# Mutating a minibinder against an IS110 family transposase

The target is an IS110 family transposase from Erysipelotrichales, possibly a single domain of it.

Target sequence: MMEGPIISIDVSNGNSHYILFEKNNKKVGGVHKINHDVEGFAHLKTDIKMLSDKVGEEVCVVYEATGVYTRPLQRFLEKNDIKKYIISPLESARKRKEGIHSKKTDKLDPIAISKVYYDRQ

Starting binder sequence: SRFLEEIRAVNPDDPDAVRQTVEIMERSEDDPAYIEMLEVAISILERIDTPEGRRMYRHFKLDLFFLQ

Modelled complex:
Amino acid sequence: MMEGPIISIDVSNGNSHYILFEKNNKKVGGVHKINHDVEGFAHLKTDIKMLSDKVGEEVCVVYEATGVYTRPLQRFLEKNDIKKYIISPLESARKRKEGIHSKKTDKLDPIAISKVYYDRQ
Amino acid sequence: SRFLEEIRAVNPDDPDAVRQTVEIMERSEDDPAYIEMLEVAISILERIDTPEGRRMYRHFKLDLFFLQ
Repeated sequence: MMEGPIISIDVSNGNSHYILFEKNNKKVGGVHKINHDVEGFAHLKTDIKMLSDKVGEEVCVVYEATGVYTRPLQRFLEKNDIKKYIISPLESARKRKEGIHSKKTDKLDPIAISKVYYDRQ
Repeated sequence: SRFLEEIRAVNPDDPDAVRQTVEIMERSEDDPAYIEMLEVAISILERIDTPEGRRMYRHFKLDLFFLQ
């Protein structure tokens, strides 16, 4: 169900940026940055718990499939039984083509990632 | 596993060793020997003293850590 709270994560080589959403169009706070290490993923887990406690619902972590660079995050989420949704390359490519007014870069930011998730049935 | 043979053949002294290692690991994500491949990749990268080599060393160590 594409209605509940999420954390949209833009995964890069060695670090990630993310935004918390209580629901579609309702972000909480600003952009967070973590390094890919035990401390960074522990910080993410703290934000997941805080958001889940605030909304009273299970949080889903949403990110693009970017191959080798997403593997530590994916392993971490699976090890901790954290709900996730991985945006396929096809979904990503379709979203990039929709942006008439989007930036000329091909990268989806956490806002755009959240729209891919919430716009699904 | 042929990917295991490929990663074992990477020469740490090759200026492209980091790139080669990453590309092999990318193609092998579903290989049943993936954990053993991680151990080999980590061993290769441990000998490479460049910023990218150190970054990928930490990356694969983290991947291995969560798989165990």

All structures and binding outcomes here are computed predictions, not measurements.

## 1. Glu29Asp

Binder loop residue Glu29 lies against target Arg71 and forms a salt bridge with it. Shortening it is predicted to be neutral, so the starting design remains the baseline. Asp29 keeps the bridge and adds another to target Arg75, while binder Tyr34 stops leaning on Arg71. Either acid seems to suit these arginines.

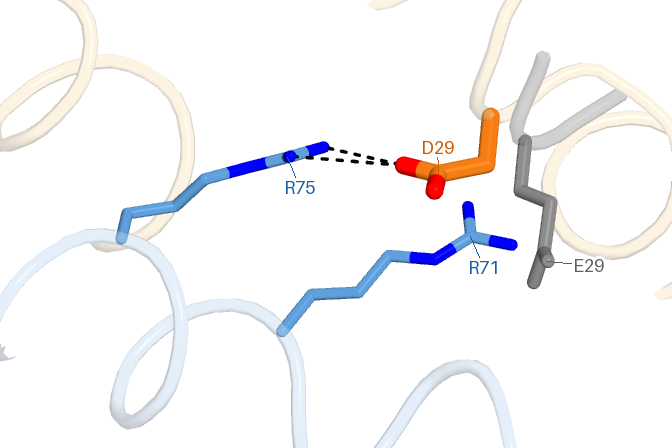
Glu29Asp beside target Arg71 and Arg75, with the old side chain gray, the new one orange and target residues blue. In every panel, a dashed line is a polar contact in that particular model; only those that persist from model to model count as bonds in the text.

## 2. Met56Leu + Asp63Glu

In binder helix 4, Met56 touches target Tyr69 and Asp63 forms a salt bridge with target Arg75. The pair is predicted to be beneficial and enters the baseline. Leu56 still meets Tyr69, while Glu63 keeps the bridge and also rests against target Arg71 and Pro72. The backbone of binder Gln68 gains a hydrogen bond to target Lys79. Glutamate's extra reach may help, though neither mutation is tested alone.

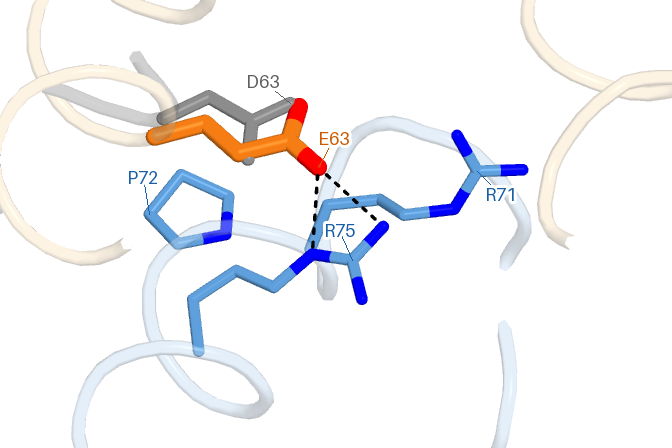
Asp63Glu with target Arg71, Pro72 and Arg75.

## 3. Glu52Gln

Glu52, in binder helix 4, only grazes target Tyr69. Removing its charge is predicted to be neutral, and the baseline stands. Gln52 has no lasting target contact, and binder Leu56 slips off Tyr69. The charge at this peripheral position probably contributes little.

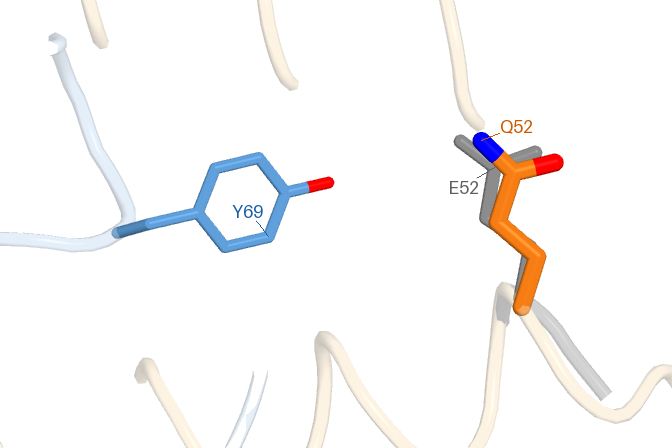
Glu52Gln near target Tyr69.

## 4. Met25Leu + Phe66Tyr

Met25, in binder helix 2, hydrogen-bonds to target Arg71 through its backbone. Phe66, in helix 4, sits against target Phe41, Arg75 and Phe76. This candidate is predicted to be beneficial and becomes the baseline. Leu25 retains the backbone bond, and Tyr66 keeps the ring's partners while reaching target Lys79, although binder Leu56 loses touch with target Tyr69. The gain could come from either mutation or both.

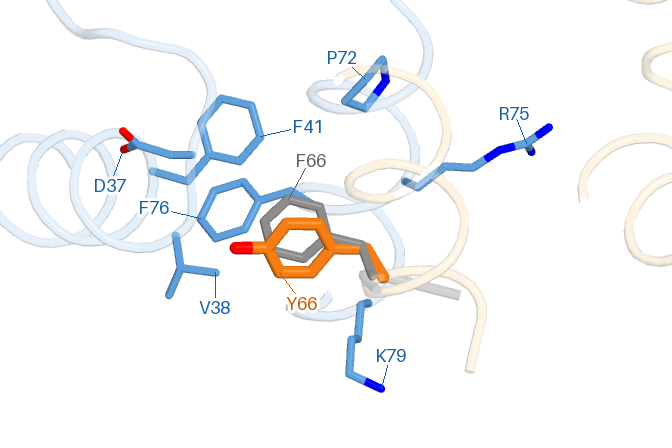
Phe66Tyr among target Asp37, Val38, Phe41, Pro72, Arg75, Phe76 and Lys79.

## 5. Leu62Trp + Glu63Trp

Binder Leu62 nestles among target His36, Asp37, Phe41 and Pro72. Its neighbor Glu63 contacts target Arg71 and Pro72 and pairs with Arg75. The double mutation is predicted to be strongly deleterious and is dropped. No reliable bound arrangement emerges, so there are no new contacts to read. Crowding by the large rings and loss of the salt bridge are both plausible causes.

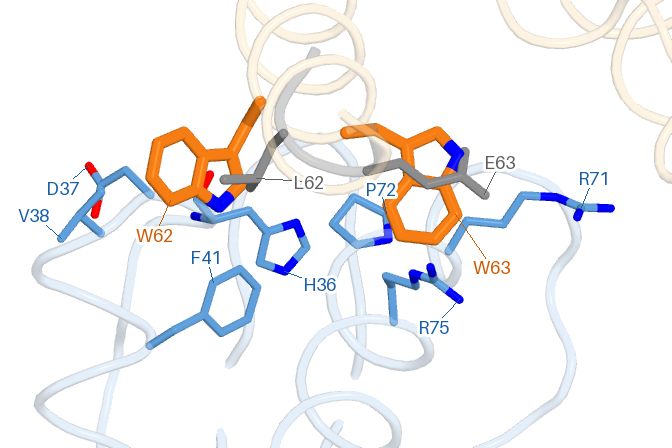
Leu62Trp + Glu63Trp with target His36, Asp37, Val38, Phe41, Arg71, Pro72 and Arg75.

## 6. Glu26Val + Gln68Tyr

Glu26, in binder helix 2, touches target Val68 and bonds to target Arg71 through its backbone. The binder's last residue, Gln68, uses its backbone to bond to target Lys79. Together the mutations are predicted to be strongly deleterious, and neither is kept. All these contacts survive, so they do not explain the result. Valine's weaker preference for helices is one possibility.

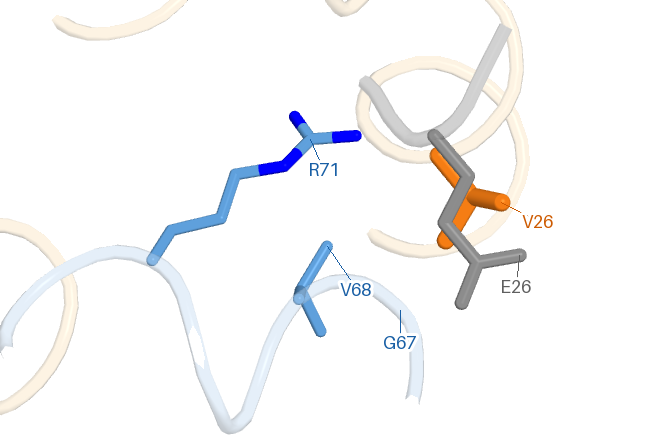
Glu26Val beside target Gly67, Val68 and Arg71.

## 7. His59Asn

His59, in binder helix 4, hydrogen-bonds to the backbone of target Val68 and lies against target Tyr69 and Pro72. Asparagine here is predicted to be beneficial and joins the baseline. It preserves those interactions, and binder Arg55 and Leu56 now both reach Tyr69. The smaller amide may let the helix settle closer while still supplying the hydrogen bond.

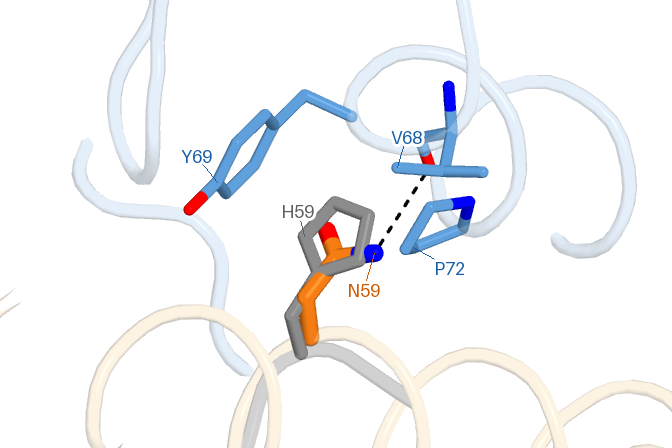
His59Asn with target Val68, Tyr69 and Pro72.

## 8. Glu52Asp

Binder Glu52 still only brushes target Tyr69. The shorter acid is predicted to be neutral and is not adopted. Asp52 stays just as marginal, consistent with a minor role. Added contacts from binder Tyr34 to target Arg75 and from binder Arg55 to target Asn13 bring no evident advantage.

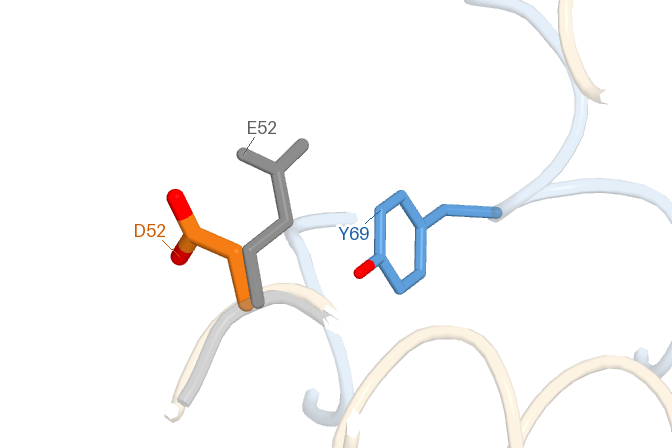
Glu52Asp near target Tyr69.

## 9. Tyr66Phe

In the current baseline, binder Tyr66 rests on target Phe41, Arg75 and Phe76. The reversal is predicted to be neutral, so tyrosine stays. Phe66 holds the same partners and also touches target Lys79. The ring therefore seems to matter more than the hydroxyl, which argues against crediting Tyr66 alone for candidate 4.

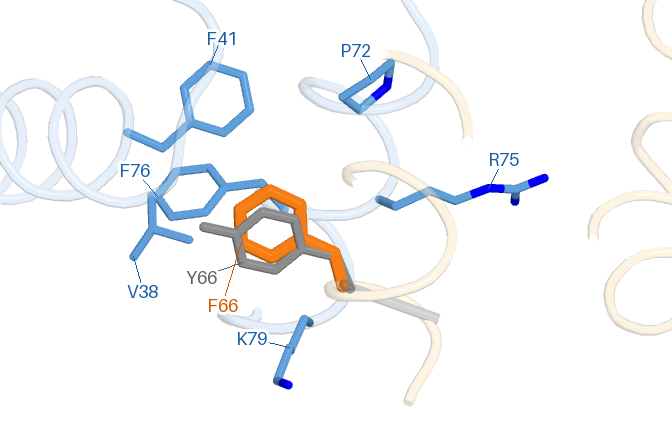
Tyr66Phe among target Val38, Phe41, Pro72, Arg75, Phe76 and Lys79.

## 10. Glu29Phe + Arg55Leu

Binder Glu29 now hydrogen-bonds to target Gln74 besides pairing with Arg71, and Arg55, in binder helix 4, touches target Tyr69. Making both hydrophobic is predicted to be neutral, leaving the baseline unchanged. Phe29 lies along target Arg71, Gln74 and Arg75, while Leu55 meets target Asn13 and Tyr69. The added surface contact may offset the lost polar bonds.

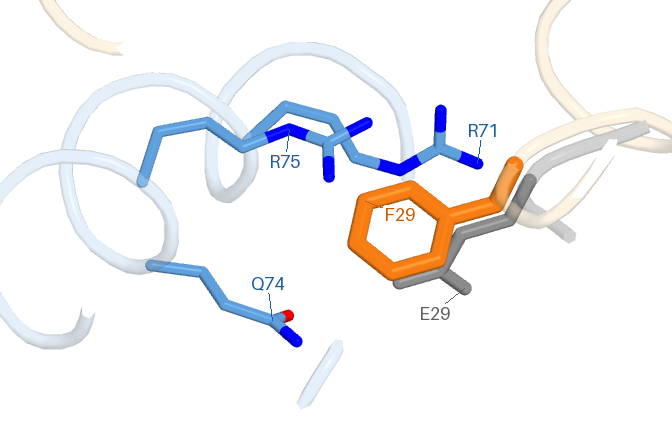
Glu29Phe with target Arg71, Gln74 and Arg75.

## 11. Glu39Arg

Glu39, in binder helix 3, has no consistent contact with the target. Reversing its charge is predicted to be neutral and is not carried forward. Arg39 finds no partner either, probably because the position lies outside the interface.

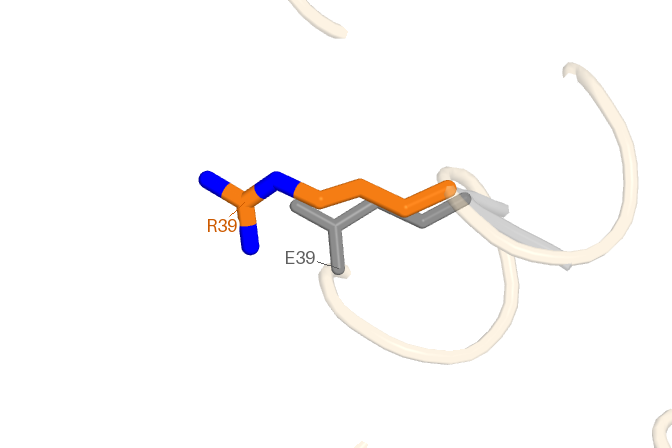
Glu39Arg, with no target residue close enough to be drawn.

## 12. Glu29Asp + Glu52Asp

Binder Glu29 engages target Arg71 and Gln74, while binder Glu52 skims target Tyr69. As with each mutation separately, the combination is predicted to be neutral, and the baseline holds. Asp29 gives up Gln74 but forms salt bridges with both Arg71 and Arg75, apparently an even trade. Asp52 remains at the fringe.

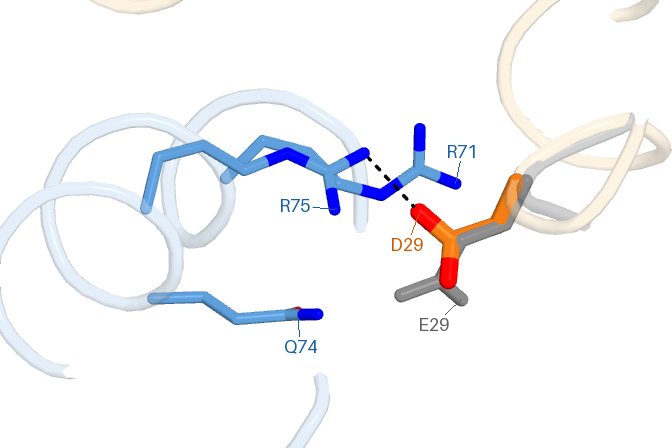
Glu29Asp with target Arg71, Gln74 and Arg75.

## 13. Asn59Glu + Tyr66Met

Binder Asn59 bonds to the backbone of target Val68 and touches Tyr69 and Pro72, while binder Tyr66 covers target Phe41, Arg75 and Phe76. This candidate is predicted to be deleterious and is set aside. Glu59 bonds instead to target His36 and the backbone of target Gly14, and binder Arg55 leaves Tyr69. Met66 keeps the same neighbors without a ring. Either the redirected bonding or the loss of aromatic packing could be responsible.

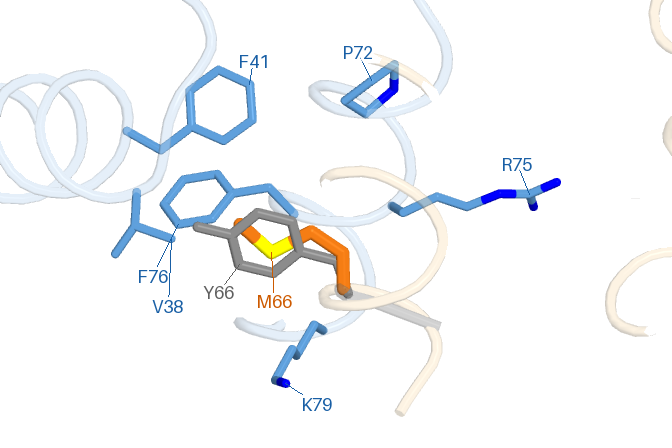
Tyr66Met among target Val38, Phe41, Pro72, Arg75, Phe76 and Lys79.

## 14. Tyr34Phe + Asn59Asp

Tyr34, in binder helix 3, hydrogen-bonds to target Arg71, and binder Asn59 to the backbone of target Val68. These mutations are predicted to be strongly deleterious and are discarded. Both bonds vanish: Phe34 only grazes target Arg71 and Arg75, and Asp59 retains just target Pro72. Binder Leu25 and Glu26 also lose their backbone bonds to Arg71.

Phenylalanine lacks the hydroxyl, and charged aspartate cannot donate a hydrogen bond to a backbone carbonyl as asparagine can. Both losses may matter, but their shares cannot be separated.

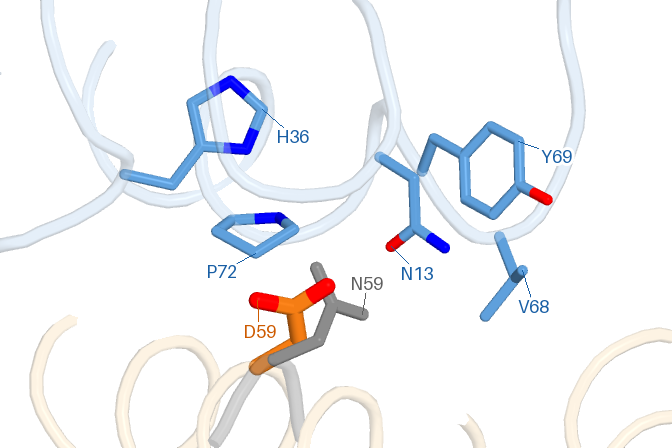
Asn59Asp with target Asn13, His36, Val68, Tyr69 and Pro72.

## 15. Leu56Phe + Tyr66Phe

Binder Leu56 touches target Tyr69, and binder Tyr66 lies on target Phe41, Arg75 and Phe76. The pair is predicted to be deleterious, so the baseline is retained. Phe56 shifts to target Val68 and binder Arg55 loses Tyr69, while Phe66 keeps its site and adds target Lys79. Since Tyr66Phe alone is neutral, the bulkier residue at 56 is the likelier cause.

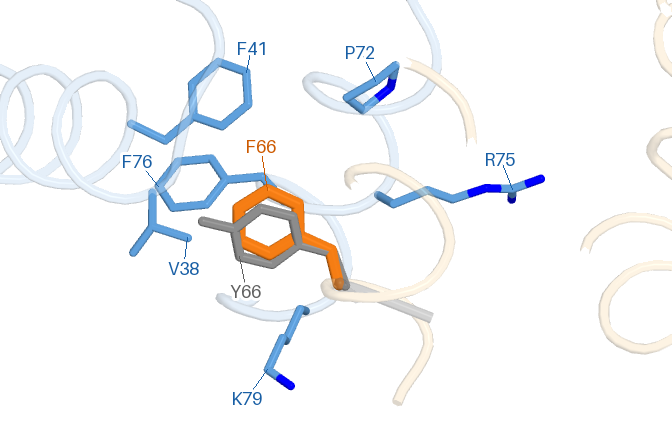
Tyr66Phe with target Val38, Phe41, Pro72, Arg75, Phe76 and Lys79.

## 16. Arg55Ala + Leu56Phe

Binder Arg55 and Leu56 both lean on target Tyr69. Mutating them together is predicted to be strongly deleterious, and the candidate is dropped. Ala55 merely brushes target Asn13. Phe56 contacts target Val68 and Tyr69, but binder Asn59 loses Tyr69. The ring may disturb the local fit, with alanine too short to help hold it.

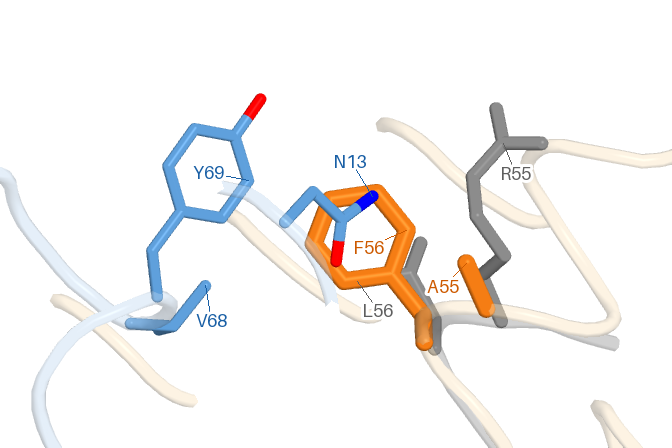
Leu56Phe + Arg55Ala beside target Asn13, Val68 and Tyr69.

## 17. Gln68Asn

Binder Gln68 reaches target Lys79 through a backbone hydrogen bond. The shorter amide is predicted to be neutral, and glutamine stays. Asn68 makes the same bond, as expected for an interaction that does not use the side chain.

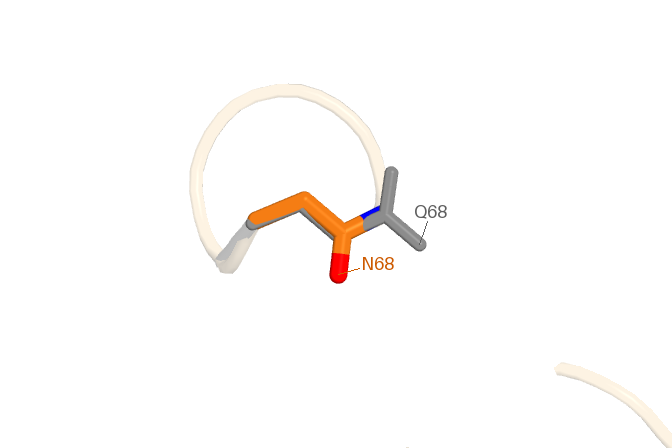
Gln68Asn, with no target residue near enough to be shown.

## 18. Leu62Tyr

Binder Leu62 fits among target His36, Asp37, Phe41 and Pro72. Tyrosine is predicted to be strongly deleterious and is not kept. Tyr62 retains His36 and Asp37 but loses the hydrophobic Phe41 and Pro72. Binder Arg55 and Asn59 also leave target Tyr69. The site seems too tight for a large ring, which would fit the tryptophan result in candidate 5.

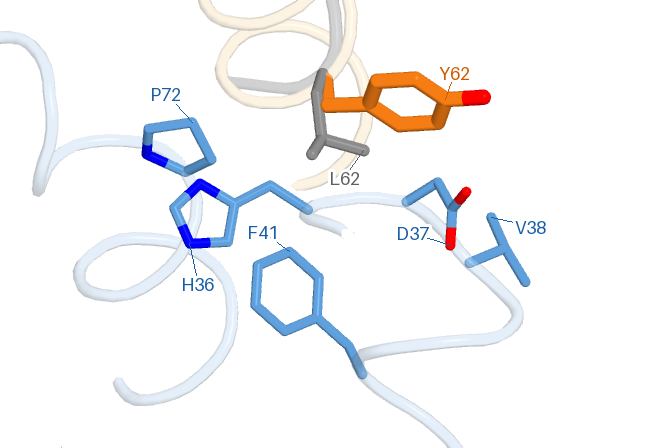
Leu62Tyr among target His36, Asp37, Val38, Phe41 and Pro72.

## 19. Tyr66Lys

Binder Tyr66 sits against target Phe41, Arg75 and Phe76. Lysine in its place is predicted to be strongly deleterious, and the baseline is unchanged. The complex cannot be modelled with confidence. Lysine probably suits this site poorly because it brings a positive charge to a hydrophobic patch flanked by target Arg75 and Lys79.

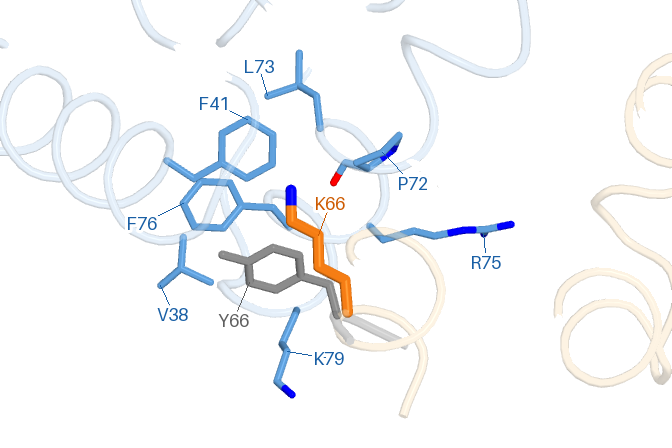
Tyr66Lys laid onto the baseline's pose, with target Val38, Phe41, Pro72, Leu73, Arg75, Phe76 and Lys79.

## What the predictions favor

The best design is candidate 7, which carries Met25Leu + Met56Leu + His59Asn + Asp63Glu + Phe66Tyr. It is predicted to bind far better than the starting design, and its interface is modelled with confidence.

Final binder sequence: SRFLEEIRAVNPDDPDAVRQTVEILERSEDDPAYIEMLEVAISILERIDTPEGRRLYRNFKLELFYLQ

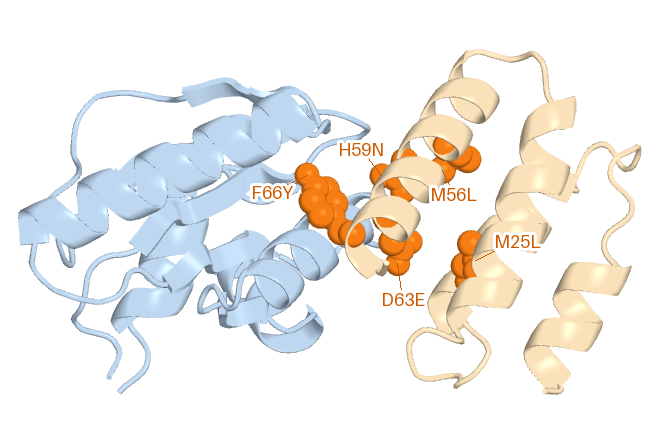
The whole final complex, with the target pale blue, the binder pale orange and side chains that differ from the start as orange spheres.

Binder helix 4 carries most of the interface. The predictions favor leucine at 62, against target Phe41 and Pro72, and either tyrosine or phenylalanine at 66, against target Phe41, Arg75 and Phe76. At 59 they favor asparagine, a small uncharged residue that bonds to the backbone of target Val68 and the only mutation beneficial on its own. Glutamate at 63 pairs with target Arg75, while leucine at 56 and arginine or leucine at 55 cover target Tyr69. Binder Phe60, Phe65 and Leu67 add contacts but are untested.

Target Arg71 anchors the other side, bonding to binder Tyr34 and the backbone at 25 and 26, an arrangement that looks worth preserving. Binder position 29 accepts either acid, or phenylalanine alongside Arg55Leu, and positions 39 and 52 are indifferent to the mutations tried.

The clearest things to avoid are a large ring at binder position 62 and lysine at 66. Evidence from paired mutations also counts against phenylalanine at 56, acids at 59 and Glu26Val + Gln68Tyr.